# Recognition of a DUF2294 Family Protein by a Nanobody

The target is a DUF2294 family protein from Bacillaceae, possibly a single domain of it: MNETSSEIEIRTLKRDIAQVYNRVNQEFYATGVRSQRVDVYDDRIIIFAKHKRVTAFKALSKNFWELTTYADAALIVEFKIKLKKIVEDVTGMKVISVLKDYDPESEDAVCVVIFDEKIL

The starting binder is a nanobody (VHH) of 121 residues: QVQLVETGGGLVQPGGSLRLSCTASGFTVSKRSMNWVRQAPGKGLEWLSGITGTSGTIYYADSVKGRFTISRDNAKNTLYLQMNSLQPDDTAVYFCARSFTIGRIEDLSYWGQGTQVTVSS

Predicted starting complex, target first:
């Protein structure tokens, strides 16, 4: 085993955050992510993901675009609350902010989890 | 700069008790997951118990549940393992180790040097 202690911590953090993100995504979007990348930088984790829009929202979006736009935004609010709690539980670190956006057309998501101290 | 130092090992008779201590420096013990692991003579590493950072959730391996108690003293930056009803099979070198997540040996990042516990009549 030639891995340094810090390399172990980065690897395990990325793996566990990816698993947590995918599980929360399953809860709120009824699907996991098709792909994702997790980067660690200073005091934050940056998650890029691709996943399907809630099927009902896609089906309603043409005739009820205001409702589905609001519903997408409301999902993001609830997602961020849930993700913050789970990330704090898994890492033992305090999360000061979760930033997230989702583009239903391209199916791309970005999420940044900001901690109160440097990760490394 | 991260260091973990285990103390409290020794020789004890079957049925006896010991409390192990793990003093941390270079980080705050309550902000990381902390683990106890042992290695019996000629055997592999066995994860025993862990406590998560901020939430303080405690986990035990089935082999020690009910006999061992993990705890920490944040003022002393120290992790403890209270071991009761010790049997010869508990003879091992006991390590504390830090991780982000609980329960996997391969995820343990920083290790102490270990303390020997010998249970013998």
């Amino acid at each position: 085993m030639n891995e340094t202690s810090s390399e172990i911590e980065i690897r395990t953090l990325k793996r566990d955050i990816a698993q947590v993100y995918n599980r929360v995504n399953q809860e709120f979007y009824a699907t996991g992510v098709r792909s994702q990348r997790v980067d660690v930088y200073d005091d934050r984790i940056i998650i890029f993901a691709k996943h399907k829009r809630v099927t009902a929202f896609k089906a309603l979006s043409k005739n009820f675009w205001e409702l589905t736009t609001y519903a997408d935004a409301a999902l993001i609010v609830e997602f961020k609350i849930k993700l913050k709690k789970i990330v704090e539980d898994v890492t033992g670190m305090k999360v000061i902010s979760v930033l997230k956006d989702y583009d239903p057309e391209s199916e791309d998501a970005v999420c940044v989890v900001i901690f109160d101290e440097k990760i490394l | 700069q991260v260091q973990l130092v285990e103390t409290g090992g020794g020789l004890v008779q079957p049925g006896g008790s010991l409390r192990l201590s793990c003093t941390a420096s270079g980080f705050t013990v309550s902000k990381r997951s902390m683990n106890w692991v042992r290695q019996a003579p000629g055997k592999g590493l066995e994860w025993l118990s862990g406590i998560t950072g901020t939430s303080g959730t405690i986990y035990y391996a089935d082999s020690v549940k009910g006999r061992f108690t993990i705890s920490r003293d944040n003022a002393k930056n120290t992790l403890y393992l209270q071991m009761n009803s010790l049997q010869p099979d508990d003879t091992a070198v006991y390590f504390c180790a830090r991780s982000f997540t609980i329960g996997r040996i391969e995820d343990l990042s920083y290790w102490g040097q270990g303390t020997q516990v010998t249970v013998s009549s």

Residues are numbered sequentially along each chain, not by an antibody convention. The site has two parts. A helical stretch near the target's N-terminus presents S5, I8, E9, R11, T12, L13, R15 and D16, while a second region joins the end of another helix, at T91, to loops containing G92, M93 and E117. The binder's third complementarity-determining region (CDR3) covers the first part, and its F100 reaches across to the second. Binder R32 in CDR1 and T54 in CDR2 meet the loops.

All structures and effects on binding described here are computed by a prediction model, and none is measured in a laboratory. Each trial modifies the reference, the best design so far, and is judged against it.

## 1. D107L

The substitution D107L in CDR3 is predicted to be severely damaging. In the reference, binder D107 forms salt bridges with target R11 and R15 and rests against T12. With leucine, the model finds no reliable placement for the binder. Leucine is similar in size but uncharged, so the likely cause is the loss of a negative partner for the arginines. The starting design remains the reference.

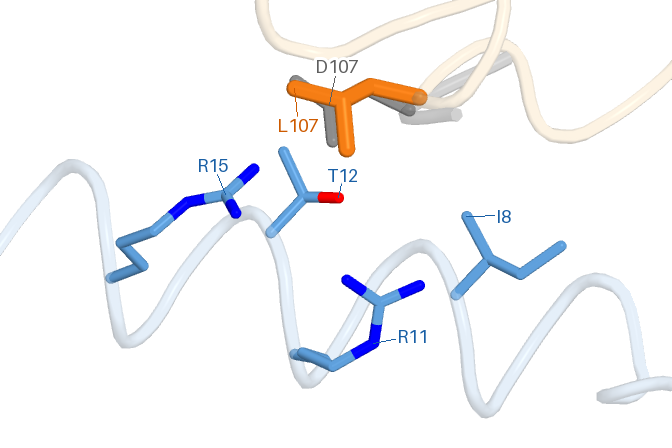
D107L beside target I8, R11, T12 and R15, with the old side chain in gray, the new one in orange and target residues in blue. These views use one predicted model apiece and draw its polar contacts as dashes; some don't hold up in repeat predictions, and the text doesn't count them.

## 2. T54S + I58T

Together, T54S + I58T in CDR2 are computed to be neutral. Binder T54 hydrogen bonds to the backbone of target G92, whereas serine only grazes E88, D89 and G92. Position 58 makes no stable target contact as either isoleucine or threonine. The threonine's bond to G92 appears dispensable here, and neither substitution is kept.

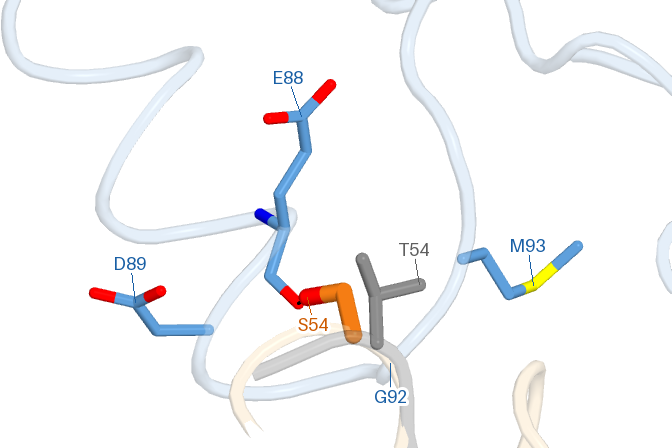
T54S with target E88, D89, G92 and M93.

## 3. T101S + S109A

The CDR3 pair T101S + S109A is predicted to be advantageous. Binder S101 keeps the hydrogen bond to target D16 but gives up the packing that threonine makes there. Binder A109 loses serine's hydrogen bond to target E9, while retaining its backbone bond to S5 and its fit against S5, I8 and E9.

No new contact explains the gain, and neither substitution can be credited separately. Both enter the new reference.

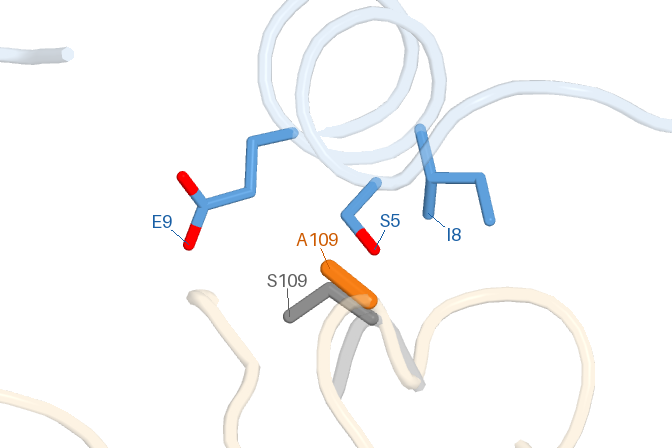
S109A with target S5, I8 and E9.

## 4. T54S

On its own, T54S is predicted to be tolerated, with no clear change. Binder T54 both lies against target G92 and bonds to its backbone, while serine has only glancing contact with E88 and G92. This agrees with trial 2 and suggests that the closer fit of threonine contributes little. The reference keeps T54.

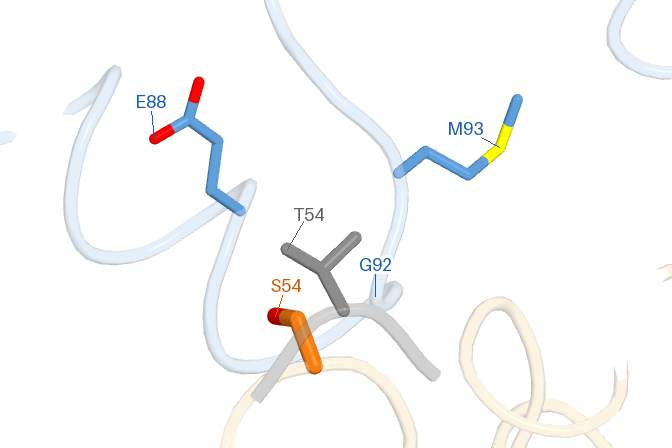
T54S near target E88, G92 and M93.

## 5. A109M

A109M is computed to be strongly unfavorable. Binder A109 sits against target S5, I8 and E9, close enough for its backbone to hydrogen bond to S5. The methionine variant has no dependable modelled complex. Since serine and alanine both fit, a long side chain probably lacks room against this helix. Alanine stays.

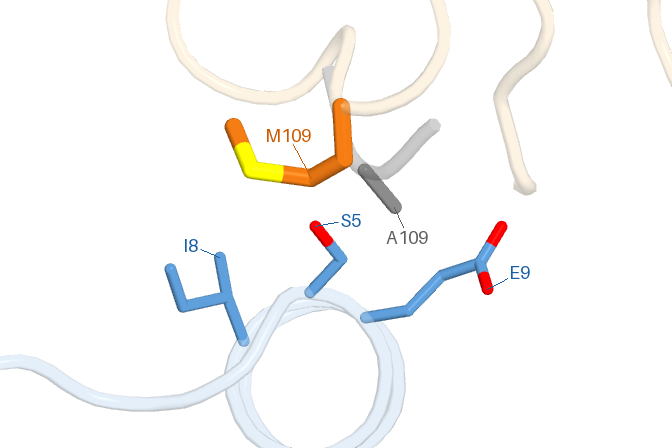
A109M beside target S5, I8 and E9.

## 6. K31R

In CDR1, K31R is predicted to make no appreciable difference. Binder K31 only brushes target G92, M93, D116 and E117. Arginine forms salt bridges with D116 and E117 and packs against the latter, yet the added contacts bring no net benefit. Charge pairs at a protein surface often repay little more than the cost of displacing water and ordering the side chains, which may apply here. Lysine is retained.

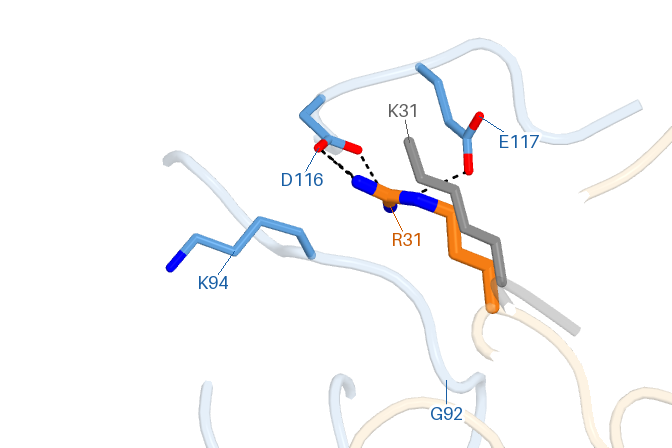
K31R with target G92, K94, D116 and E117.

## 7. R32L + E106Y

Combining R32L + E106Y is predicted to be highly damaging. In the reference, binder R32 packs against target M93, forms a salt bridge with E117 and hydrogen bonds to the backbone of I119. Binder E106, in CDR3, bonds to target R11 through its own backbone.

The variant cannot be positioned with confidence and is set aside. Leucine can reproduce none of the arginine's polar contacts, which makes R32L a plausible cause, but a contribution from the bulky tyrosine cannot be excluded.

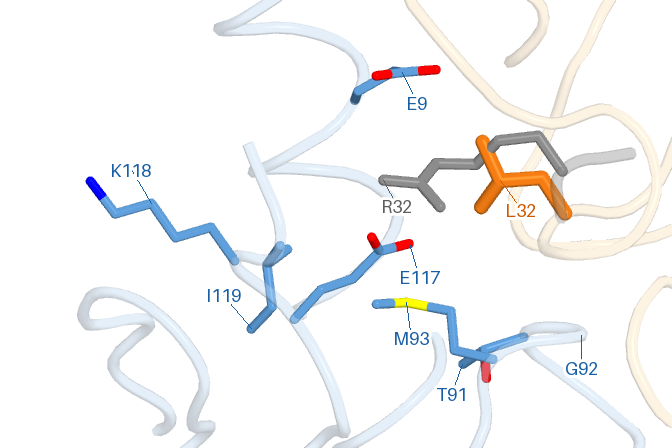
R32L among target E9, T91, G92, M93, E117, K118 and I119.

## 8. K31E

The charge reversal K31E is computed to be unfavorable. Where binder K31 makes light contact with the target loops, glutamate brings a negative charge close to target E117. Read with trial 6, this suggests that the acidic patch accepts either lysine or arginine but repels another acid. The reference is unchanged.

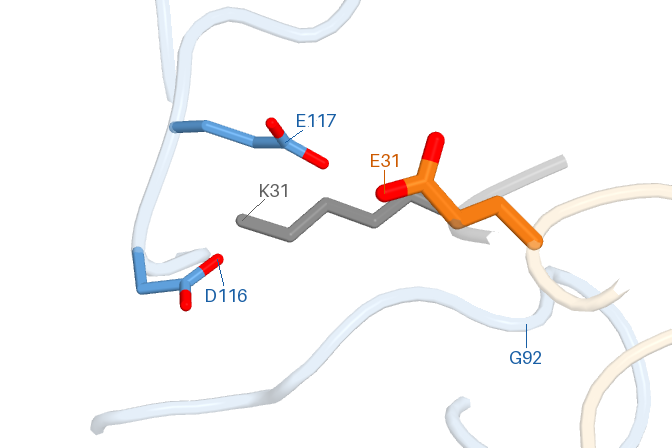
K31E near target G92, D116 and E117.

## 9. D107Y

D107Y is predicted to be damaging. The binder's tyrosine still packs against target T12 and hydrogen bonds to R15, but the salt bridges to R11 and R15 are gone, as is the backbone bond from binder E106 to R11. A new bond from binder T54 to the backbone of target M93 does not make up the difference.

The penalty is milder than for leucine, perhaps because tyrosine preserves a polar link to R15. Both results point to the value of the charge, and D107 stays.

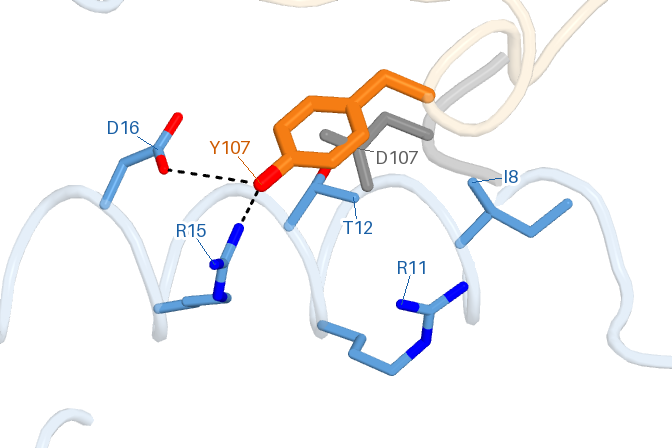
D107Y with target I8, R11, T12, R15 and D16.

## 10. L108W

For L108W in CDR3, the computed effect is unfavorable. Binder L108 lightly touches target I8, and tryptophan finds no steady contact at all. Nearby, binder S101 loses its hydrogen bond to target D16, and binder E106 and D107 lose their links to R11.

Across the site, binder K31, R32 and T54 gain contacts with target E117, K118 and M93, respectively. The large ring may disturb CDR3 and shift the binder toward the loops at the expense of the helix. Leucine is kept.

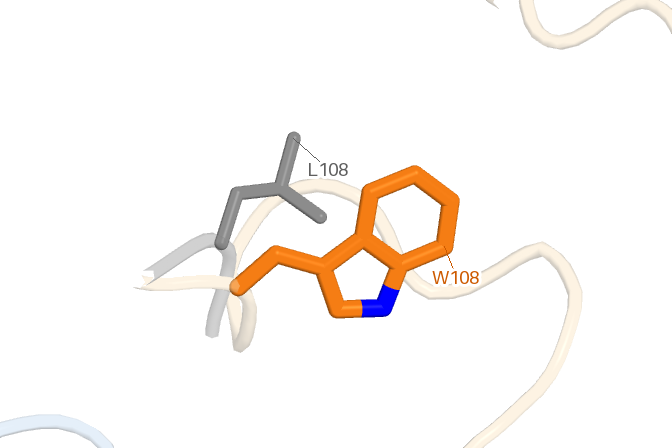
L108W, with no target residue close enough to be drawn.

## 11. S33N

S33N in CDR1 is computed to be favorable. Binder S33 has no stable contact with the target, whereas asparagine hydrogen bonds to the backbone of V90, near the end of a helix. Its binder neighbor R32 also gains a bond to the backbone of target K118. The longer amide side chain appears to span a gap that serine cannot, and it may help seat CDR1. This variant becomes the reference.

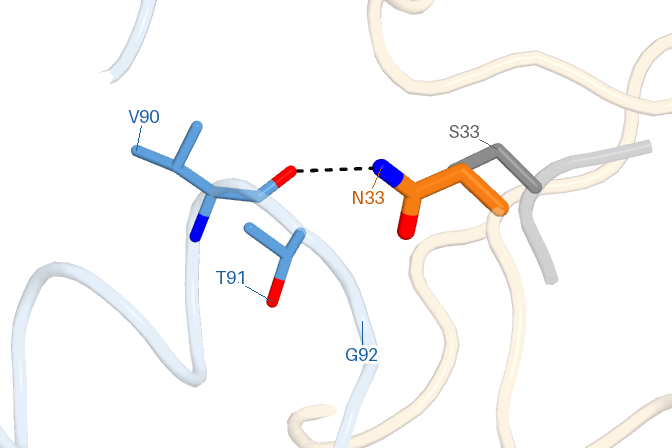
S33N beside target V90, T91 and G92.

## 12. F100Y

Adding a hydroxyl through F100Y is predicted to be damaging. Binder F100 lies among target E9, L13, T91, M93 and I119. Tyrosine keeps these contacts and adds a hydrogen bond to the backbone of I119, but binder K31 loses the salt bridge it makes with target E117 in the current reference. Accommodating a polar group in this largely nonpolar recess may cost more than the new bond returns. Phenylalanine remains.

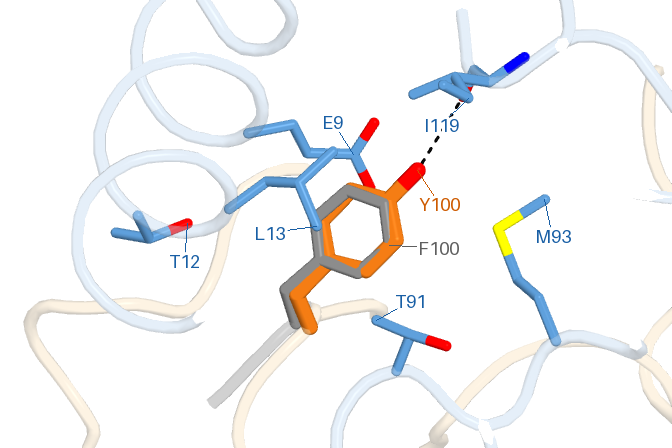
F100Y among target E9, T12, L13, T91, M93 and I119.

## 13. T54S

With N33 now present, T54S is again predicted to be tolerated without benefit. The side-chain hydrogen bond from binder T54 to target G92 disappears, but a bond between the backbones of the two residues persists. That contact needs no particular side chain, which may help explain the indifference. The substitution is not carried forward.

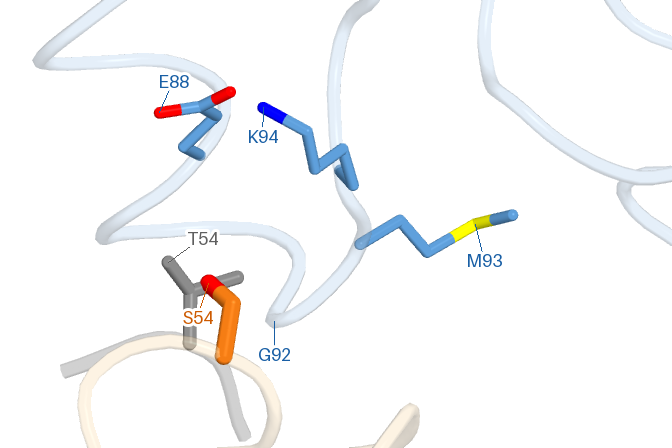
T54S with target E88, G92, M93 and K94.

## 14. K31R + F100T

K31R + F100T is computed to be unfavorable. Binder K31 forms salt bridges with target D116 and E117. Arginine keeps the bridge to D116, packs against K94, D116 and E117, and bonds backbone to backbone with M93. Binder T100 hydrogen bonds to target T12 and packs against T12, L13 and D16, but lacks the phenyl ring's contacts with E9, T91, M93 and I119.

Elsewhere, binder T28 gains a bond to target E117, and binder R32 gains contacts with E9 and I119. Because K31R alone is neutral in an earlier reference, removal of the ring is the likelier cause. Neither substitution is adopted.

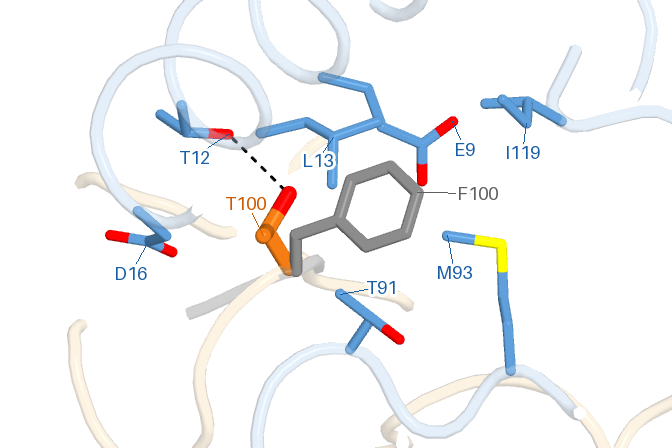
F100T with target E9, T12, L13, D16, T91, M93 and I119.

## 15. S99G

The CDR3 substitution S99G is predicted to be advantageous. Binder S99 makes no steady target contact, and glycine only skims E9, but the adjacent binder F100 now also packs against target T12. The benefit is probably indirect: glycine permits backbone angles that other residues disfavor and may let the ring settle more fully. G99 joins the reference.

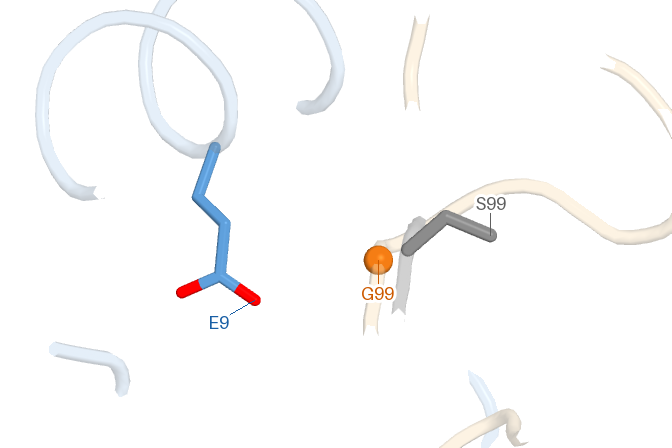
S99G near target E9.

## 16. T54L + L108M

The pair T54L + L108M is computed to be neutral overall. Binder L54 keeps the backbone bond with target G92 and exchanges threonine's hydrogen bonds to the G92 and K94 backbones for packing against E88, M93 and K94. Binder M108, like leucine, just reaches target I8.

Meanwhile, binder F100 loses contact with target T12, binder E106 and D107 lose their links to R11, and D107 approaches the like-charged target D16. Gains and losses may offset each other, although the paired test cannot establish this. The reference stands.

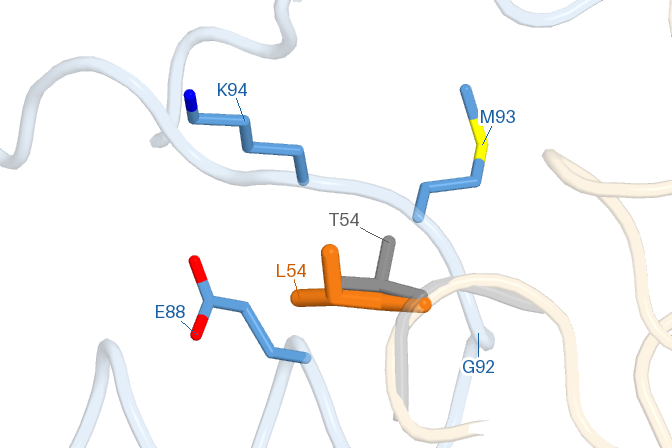
T54L beside target E88, G92, M93 and K94.

## 17. F100W

F100W is predicted to be damaging. Tryptophan retains all the packing partners of binder F100 and adds a hydrogen bond to the backbone of target E9, which also gains a salt bridge from binder R32. However, binder T54 loses its bond to target K94, binder E106 and D107 disengage from R11, and D107 comes close to target D16. The larger ring seems to fit only by displacing other parts of the interface, and it is not kept.

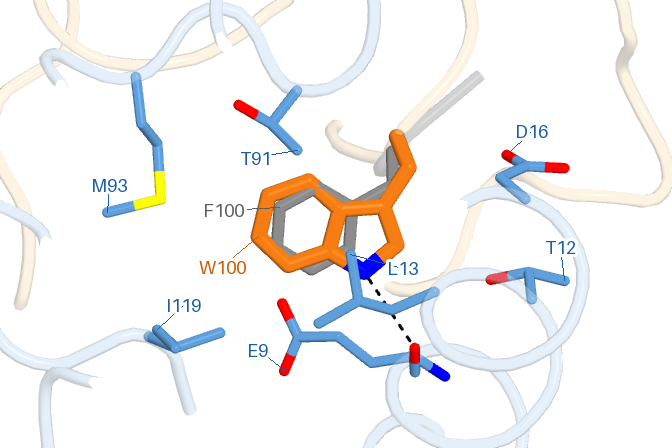
F100W among target E9, T12, L13, D16, T91, M93 and I119.

## The resulting design

The best design overall is that of trial 15, which carries S33N + S99G + T101S + S109A. It is predicted to be far more favorable than the start, and its interface is modelled with confidence.

Its sequence is: QVQLVETGGGLVQPGGSLRLSCTASGFTVSKRNMNWVRQAPGKGLEWLSGITGTSGTIYYADSVKGRFTISRDNAKNTLYLQMNSLQPDDTAVYFCARGFSIGRIEDLAYWGQGTQVTVSS

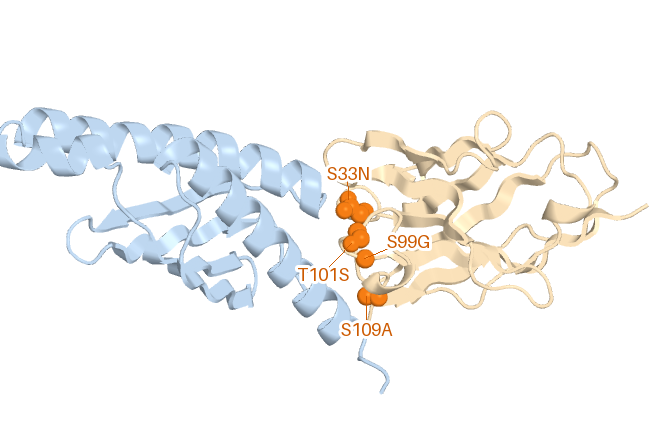
The whole final complex, with the target in pale blue, the binder in pale orange and the side chains that differ from the start as orange spheres.

## What this target wants from a binder

The predictions favor a CDR3 that combines a fitted aromatic ring with complementary charge. At binder position 100, phenylalanine links target L13 to T91, M93 and I119, and it is preferred to both tyrosine and tryptophan. Position 107 is best served by aspartate facing target R11 and R15, and position 109 by a small residue such as alanine against S5, I8 and E9. Glycine is favored at 99, while serine at 101 is supported only together with A109. Binder R98 and Y110 also contact target E9, but their importance is untested.

On the loop side, the predictions favor lysine or arginine at binder position 31, near target D116 and E117, and asparagine at 33 to reach the backbone of V90. Binder R32 appears worth preserving, although it is replaced only as part of a pair. Position 54 is permissive, accepting threonine, serine and, alongside L108M, leucine.

The changes to avoid are added bulk at 109, tryptophan at 108, an acid at 31, loss of charge at 107 and, probably, removal of the ring at 100. An extra local contact is a poor guide by itself, because several variants gain one while losing contacts elsewhere and are predicted to bind less well.